The target was a resolvase-like protein from Nocardia.

Target sequence: MNKQISKPAGAHWFTRTPADIGFAHRRKRRRTVVKTAIGYVRTDLAGPSRPRYETLIRTTAVDLGYELLGTLVLAATPLTRLQFLATELAADVVLCPTFEHLEGQVPTGLLTVTDVIVLDPFTTYSRRNPQLLV

Starting minibinder sequence: MSEEEEVEKFIEEFEEVLEEMVEKAEKKGKKSESVVFLFKYSEEAQRKILKEVIKLRDKVKDRVDIDFYFDFRDDGLYIDLRVTPKKEEE

The predicted pose of the binder on its target:
């Protein structure tokens, strides 16, 4: 049965300005080094393909063994914003649907902070490879 | 209330809602459910929210399947939290 989740008691946190803060302290569990990923989708480019891109990001992260922290959904915005967010989240890889999302090529600045995988066509780019800086 | 206090209150509410969704999913709900939060403060506060919310993922990832979508719009940060029950094991 599909309960009305969009209307929970109070409905307060559906407003445009939620005001509640809190957190529980968590102990980090680091048994093996599990690399992390963030997805990146531009709404202006994805259009009706957005659900497909979101699914492709999630399944690729699982298939490659990354923990997907979440997907950044951005309107048209400077790629330096993506670079800044990848840095803030300490992501090991950015998963991006197409080269068009990156304005046709992977920015060198982004590669200073993270690996990048373009999903269609599938192409991987390593974070700052010293051998490539000759 | 300061922006830092607003961030802290938002995270507390987010965590409470998340736990409710996780508990509902554990009671053998067969459908994924989602909730959208809006946080309309500075970009710095939005980034702090982003980092803190992602930390909460680790608390629940072994209990449910969870997806976050962080939609940065002109009027604020929309966080789409999607919780899916894990497959039942017998």
């Amino acid at each position: 049965m599909n309960k009305q989740i969009s209307k929970p008691a109070g409905a307060h946190w559906f407003t445009r300005t939620p005001a509640d803060i809190g957190f529980a302290h968590r102990r980090k569990r680091r048994r093996t080094v599990v690399k992390t990923a963030i997805g990146y989708v531009r709404t202006d480019l994805a259009g009706p393909s957005r659900p497909r891109y979101e699914t492709l990001i999630r399944t690729t992260a699982v298939d490659l063994g990354y923990e997907l922290l979440g997907t950044l959904v951005l309107a048209a915005t400077p790629l330096t914003r993506l670079q800044f967010l990848a840095t803030e989240l300490a992501a090991d890889v950015v998963l991006c649907p197409t080269f068009e999302h990156l304005e046709g090529q992977v920015p060198t600045g982004l590669l200073t902070v993270t690996d990048v995988i373009v999903l269609d066509p599938f192409t991987t780019y390593s974070r700052r490879n010293p051998q490539l800086l000759v | 209330m300061s922006e830092e206090e607003e961030v802290e209150k938002f995270i507390e509410e987010f965590e409470e809602v998340l736990e409710e969704m996780v508990e509902k999913a554990e009671k053998k709900g067969k459908k994924s459910e989602s909730v959208v939060f809006l946080f309309k403060y500075s970009e710095e506060a939005q980034r702090k929210i982003l980092k803190e919310v992602i930390k909460l993922r680790d608390k629940v990832k072994d209990r449910v399947d969870i997806d976050f979508y962080f939609d940065f719009r002109d009027d604020g940060l929309y966080i789409d939290l999607r919780v899916t029950p894990k497959k039942e094991e017998e």

All structures and binding outcomes described here were computational estimates, and none was measured experimentally.

The first variant combined E6D, L38I and K40M, and its predicted binding was worse than that of the starting design. None of these positions had held a steady contact. In a shifted pose, D6 lay against target P8, I38 against H12 and M40 grazed A11, while binder D80 paired with target R16. These added contacts did not explain the decline, and the starting design remained the template.

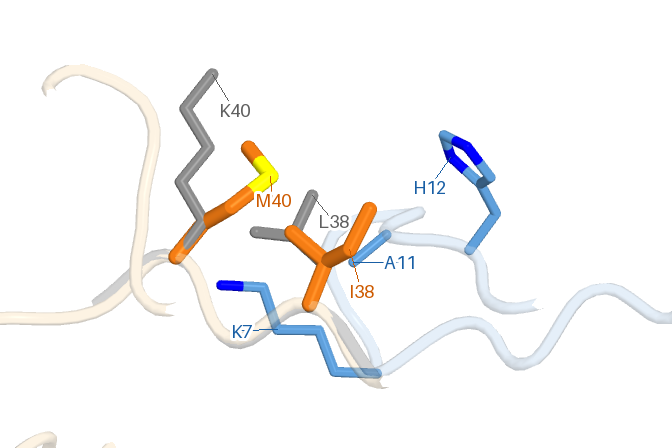
L38I and K40M near target K7, A11 and H12, with the old binder laid onto the new pose, old side chains in gray, new ones in orange and target residues in blue. In every panel, a dashed line is a polar contact in that particular model; the text goes by what most predictions agree on, which may be fewer bonds.

The substitution set S32E, E43F and L50M outperformed the template by a wide margin in the predictions. On binder helix 2, E43 had only brushed target R81, whereas F43 packed against target F84, plausibly a better partner for an aromatic ring. M50 kept the leucine's contact with target L89, and loop position 32 stayed off the interface. As the pose shifted, binder R47 gained a salt bridge to target E88 and K51 packed against that glutamate, although binder F72 lost its backbone hydrogen bond to V73 and its contact with R81. No substitution could take sole credit, and all three entered the new template.

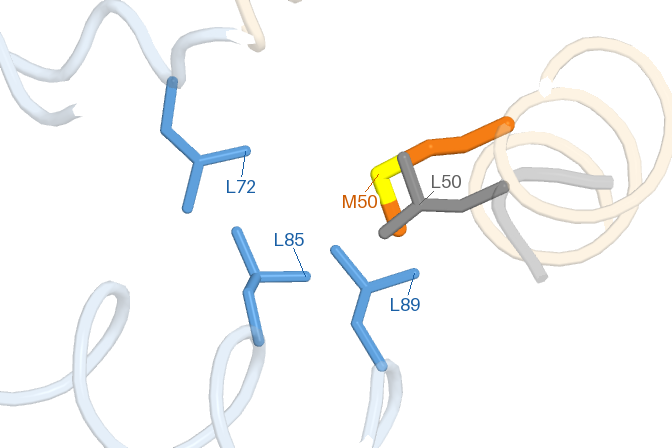
L50M beside target L72, L85 and L89.

E13Q, R47N and R57M brought a large predicted loss in complex formation. Binder R47 had lain across target F84, L85 and E88 while pairing with E88, but the shorter, neutral asparagine retained only F84. Binder R57 had formed a salt bridge with target E67 and a hydrogen bond to the L68 backbone, neither of which methionine could supply. The binder adopted a different pose, with Q13 reaching target S6 and P8. The arginines probably helped hold helix 2 in place.

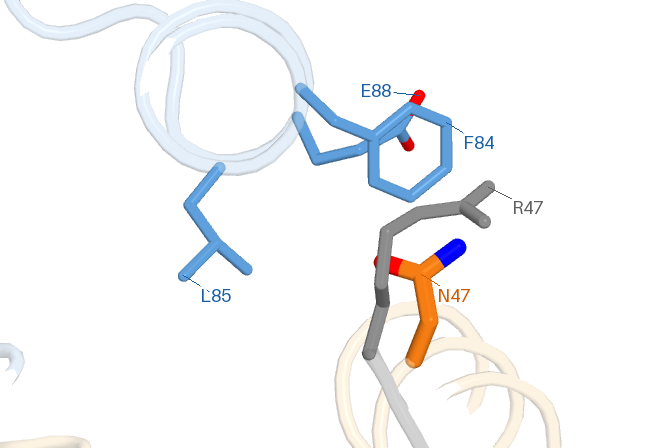
R47N with target F84, L85 and E88.

With E13Q, D71W and R82K, modelled binding was weaker than the template's. Q13 only skimmed the target. On binder strand 2, W71 kept the aspartate's contact with target V73 and added T43 and R50. On strand 3, however, K82 made no steady contact, whereas R82 had paired with target E54 while sitting near the like-charged R50. Losing that salt bridge may have outweighed the extra packing.

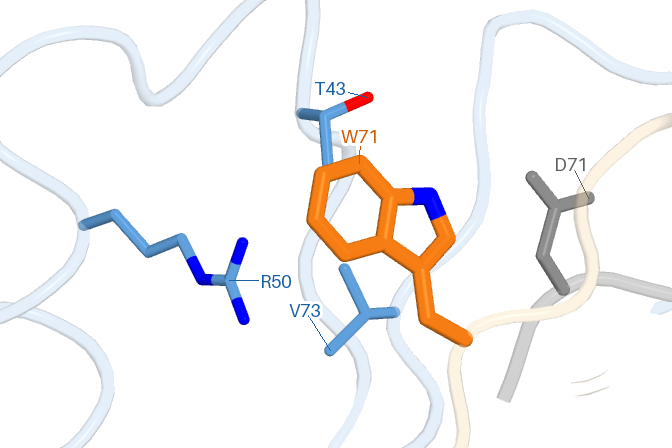
D71W among target T43, R50 and V73.

The pair E13V and L38M roughly matched the template in the predictions and was not carried forward. Binder position 13 exchanged a glancing contact with target K7 for one with I5, and position 38 remained clear of the target. Both appeared peripheral.

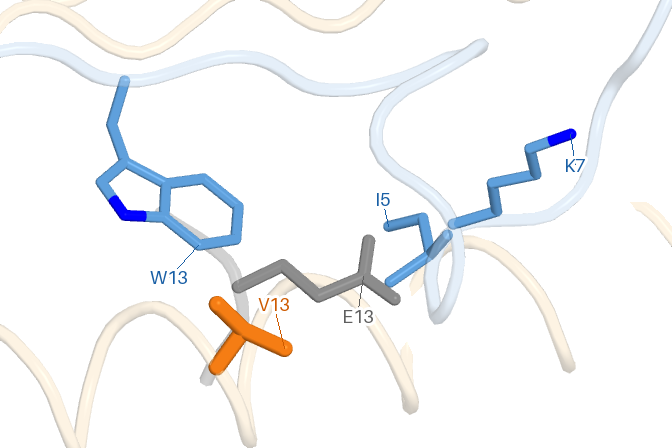
E13V near target I5, K7 and W13.

V17W, V36S and R47N gave a predicted loss in binding. Both valines had been marginal to the interface; W17 made no steady contact and S36 only grazed target G10. N47 hydrogen-bonded to target E88 but gave up the arginine's salt bridge and packing, and binder K51 no longer packed against E88. Binder F72 regained its V73 hydrogen bond and R81 contact, apparently without making up the difference.

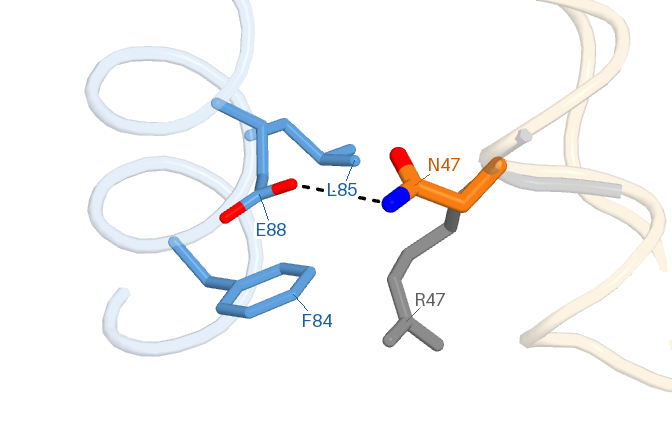
R47N near target F84, L85 and E88, with the old binder laid onto the new pose.

Binding after S34K and F68L was predicted to be better than the template's. Binder position 34 made no steady contact before or after, and L68 kept the phenylalanine's backbone hydrogen bond to target T71, so their own contacts did not explain the gain. The pose shifted, however: binder F72 recovered its backbone bond to target V73 and R57 packed against target L69, while binder D67 lost its packing on R58. The strands may have paired more comfortably. Both substitutions joined the template.

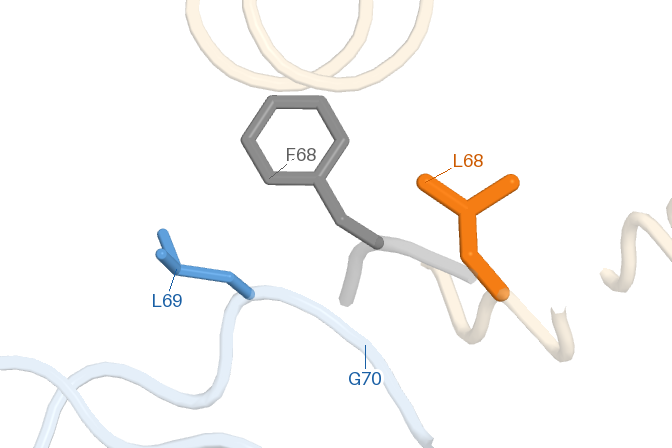
F68L beside target L69 and G70.

The set E16I and F72W underperformed the new template in the model. Binder position 16 stayed away from the target. W72 preserved the backbone bond to target V73 and the packing against L74 and L85, and added L72, while binder Y41 reached target N2. The contacts offered no clear reason for the decline, although the larger ring may have fitted less well.

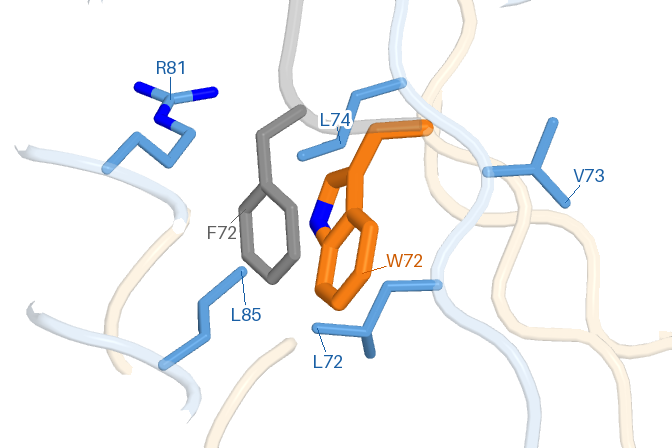
F72W among target L72, V73, L74, R81 and L85.

For F37M, R47V and R57L, the computed consequence was a loss in binding. V47 still packed against target F84, L85 and E88 but could not form the salt bridge. L57 lost all of the arginine's contacts with target E67, L68 and L69. The binder took a different pose, in which previously unengaged position 37 made a backbone hydrogen bond with target H12. Hydrophobic side chains seemed poor substitutes for arginines facing glutamates.

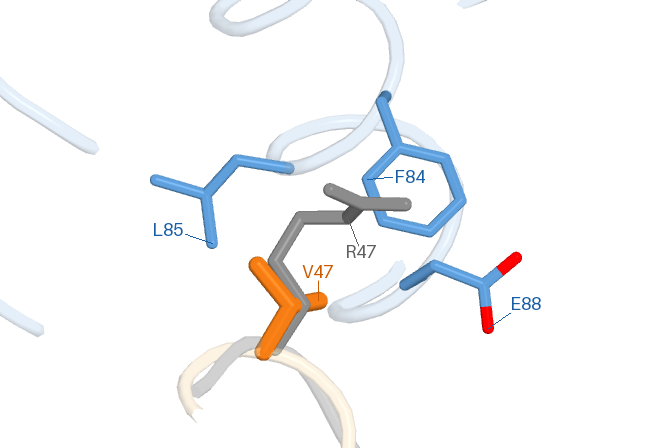
R47V near target F84, L85 and E88, with the old binder laid onto the new pose.

The variant carrying R47Y, R57E and D67E was predicted to bind far worse than the template. Y47 retained only target F84. E57 made no steady contact, as might be expected of an acid replacing the partner of target E67. In a different pose, binder position 67 left its salt bridge with target R58 for one with R26 and lay against K28. The original charge pairing had come apart at each substituted site.

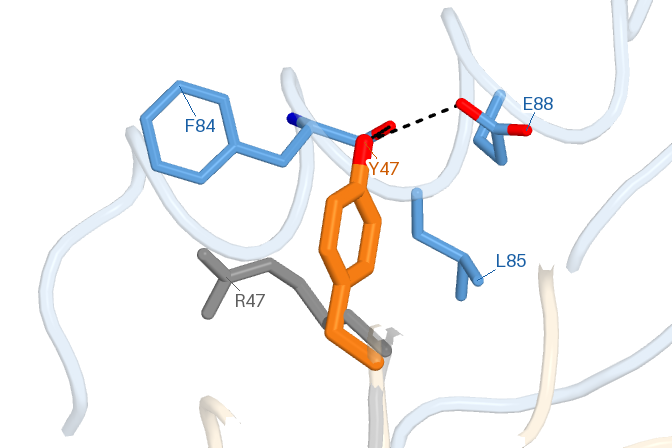
R47Y near target F84, L85 and E88, with the old binder laid onto the new pose.

E19K, F43I and R57S fell short of the template in the predictions. Binder position 19 remained outside the interface, I43 lost the phenylalanine's contact with target F84, and S57 made none of the arginine's contacts. Binder K61 picked up a hydrogen bond to the target L68 backbone, but F72 lost its hold on V73 and L85. Shorter side chains at both ends of the contact face of helix 2 may have loosened the neighboring strand too.

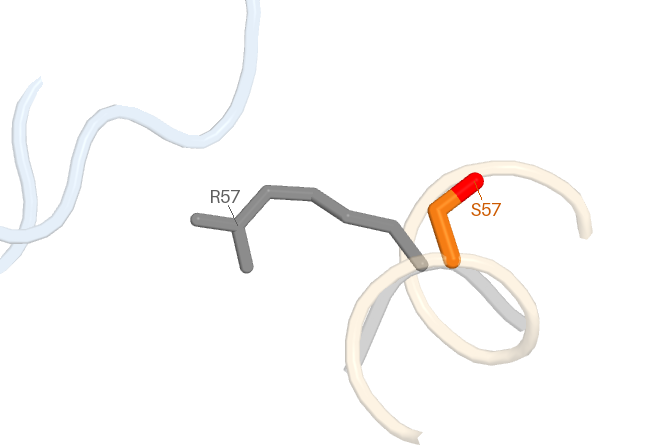
R57S, with the old binder laid onto the new pose and no target residue close enough to be drawn.

E13Y and R47H led to a modelled drop in binding. Binder position 13 made no steady contact in either form. H47 still packed against target F84 and L85 but lost E88, consistent with histidine being shorter and mostly uncharged. Binder F43 also slipped off F84, while F72 gained contact with target R81.

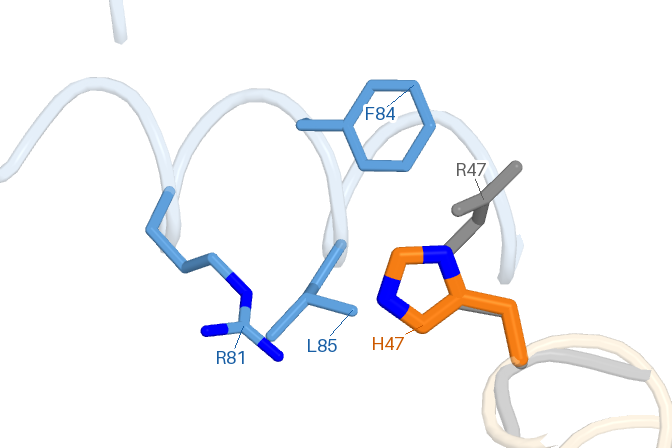
R47H near target R81, F84 and L85, with the old binder laid onto the new pose.

Predicted binding after E16R, E19N and D71E was on par with that of the template, which was retained. Positions 16 and 19 on binder helix 1 did not engage the target. The longer E71 kept the contact with target V73 and formed a salt bridge to R50, without evident benefit, perhaps because exposed charge pairs compete with water.

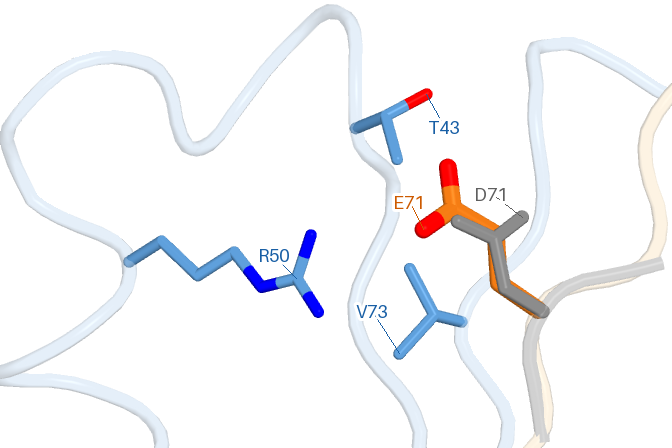
D71E with target T43, R50 and V73.

The pair K59Y and D71E also came out about level with the template in the model and was not adopted. Y59 packed against target F23, where the lysine had made no steady contact. E71 rested on target V73 but this time missed R50, suggesting that the salt bridge was not a firm feature.

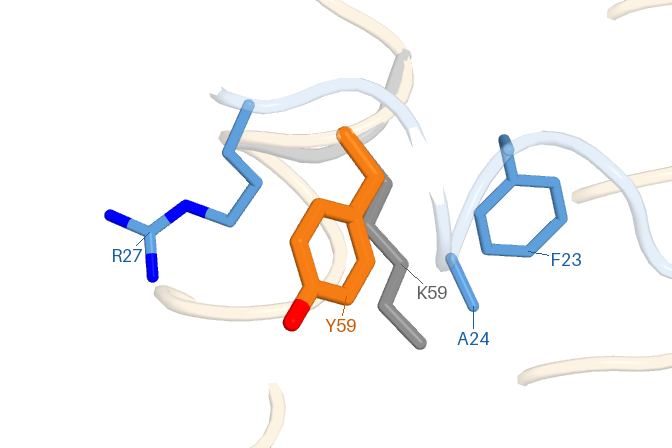
K59Y near target F23, A24 and R27, with the old binder laid onto the new pose.

F37S and F72R produced a large computed loss in binding and a different pose. Binder position 37 touched the target in neither form, though serine might have weakened the binder's own packing. R72 kept the backbone bond to target V73 and the contact with L74, but lost L85 and sat near target R81. A positive charge beside leucines and another arginine was a likely penalty.

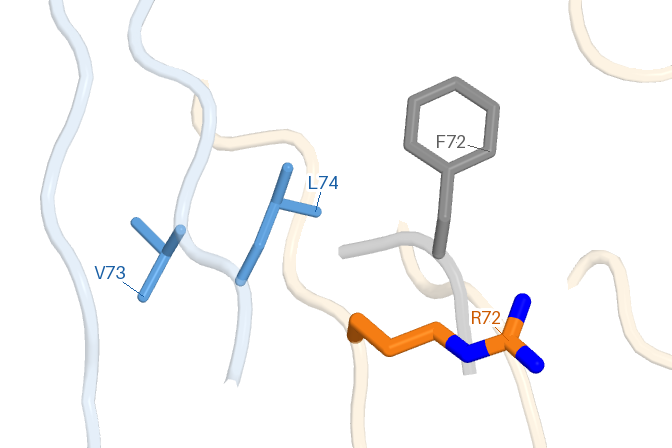
F72R near target V73 and L74, with the old binder laid onto the new pose.

With E16N and M50L, expected binding was worse than the template's. Binder position 16 again made no steady contact, L50 packed against target L89 as M50 had, and binder D71 gained a salt bridge to target R50. The contacts did not account for the result. The flexible methionine may have fitted better, but the reversion was not tested alone.

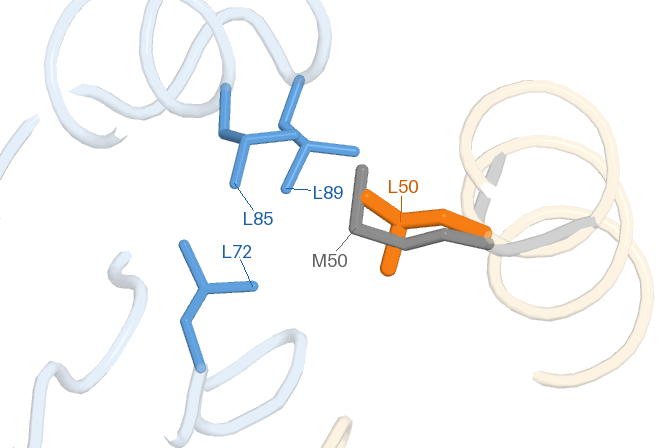
M50L near target L72, L85 and L89, with the old binder laid onto the new pose.

The best design carried S32E, S34K, E43F, L50M and F68L. It had a confidently modelled interface and was predicted to bind far better than the starting design.

Final sequence: MSEEEEVEKFIEEFEEVLEEMVEKAEKKGKKEEKVVFLFKYSFEAQRKIMKEVIKLRDKVKDRVDIDLYFDFRDDGLYIDLRVTPKKEEE

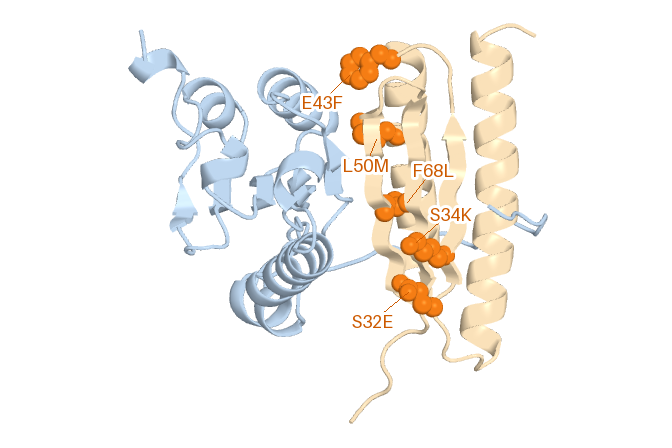
The whole final complex, with the target in pale blue, the binder in pale orange and side chains that differ from the start as orange spheres.

For this target, the predictions favored a binder strand paired through backbone hydrogen bonds with target T71 and V73, using binder L68, F70 and F72, with Y69 packing alongside. Next to it, they favored a helix covering the target's hydrophobic patch: binder F43 on F84, M50 on L89, and I54 on L69 and L89. Phenylalanine was preferred at binder position 72, against target L74 and L85.

Long, positive side chains suited the acidic rim, with binder R47 and K51 pairing with target E88, R57 and K61 with target E67, and R82 with target E54. Binder D67 supplied the opposite charge for target R58, and position 71 tolerated either acid.

The predictions argued against replacing R47 or R57, since every variant that did so fared worse, and against tryptophan or especially arginine at position 72. Extra peripheral contacts brought no predicted gain. Because substitutions always came in groups, these position-level preferences remained inferences.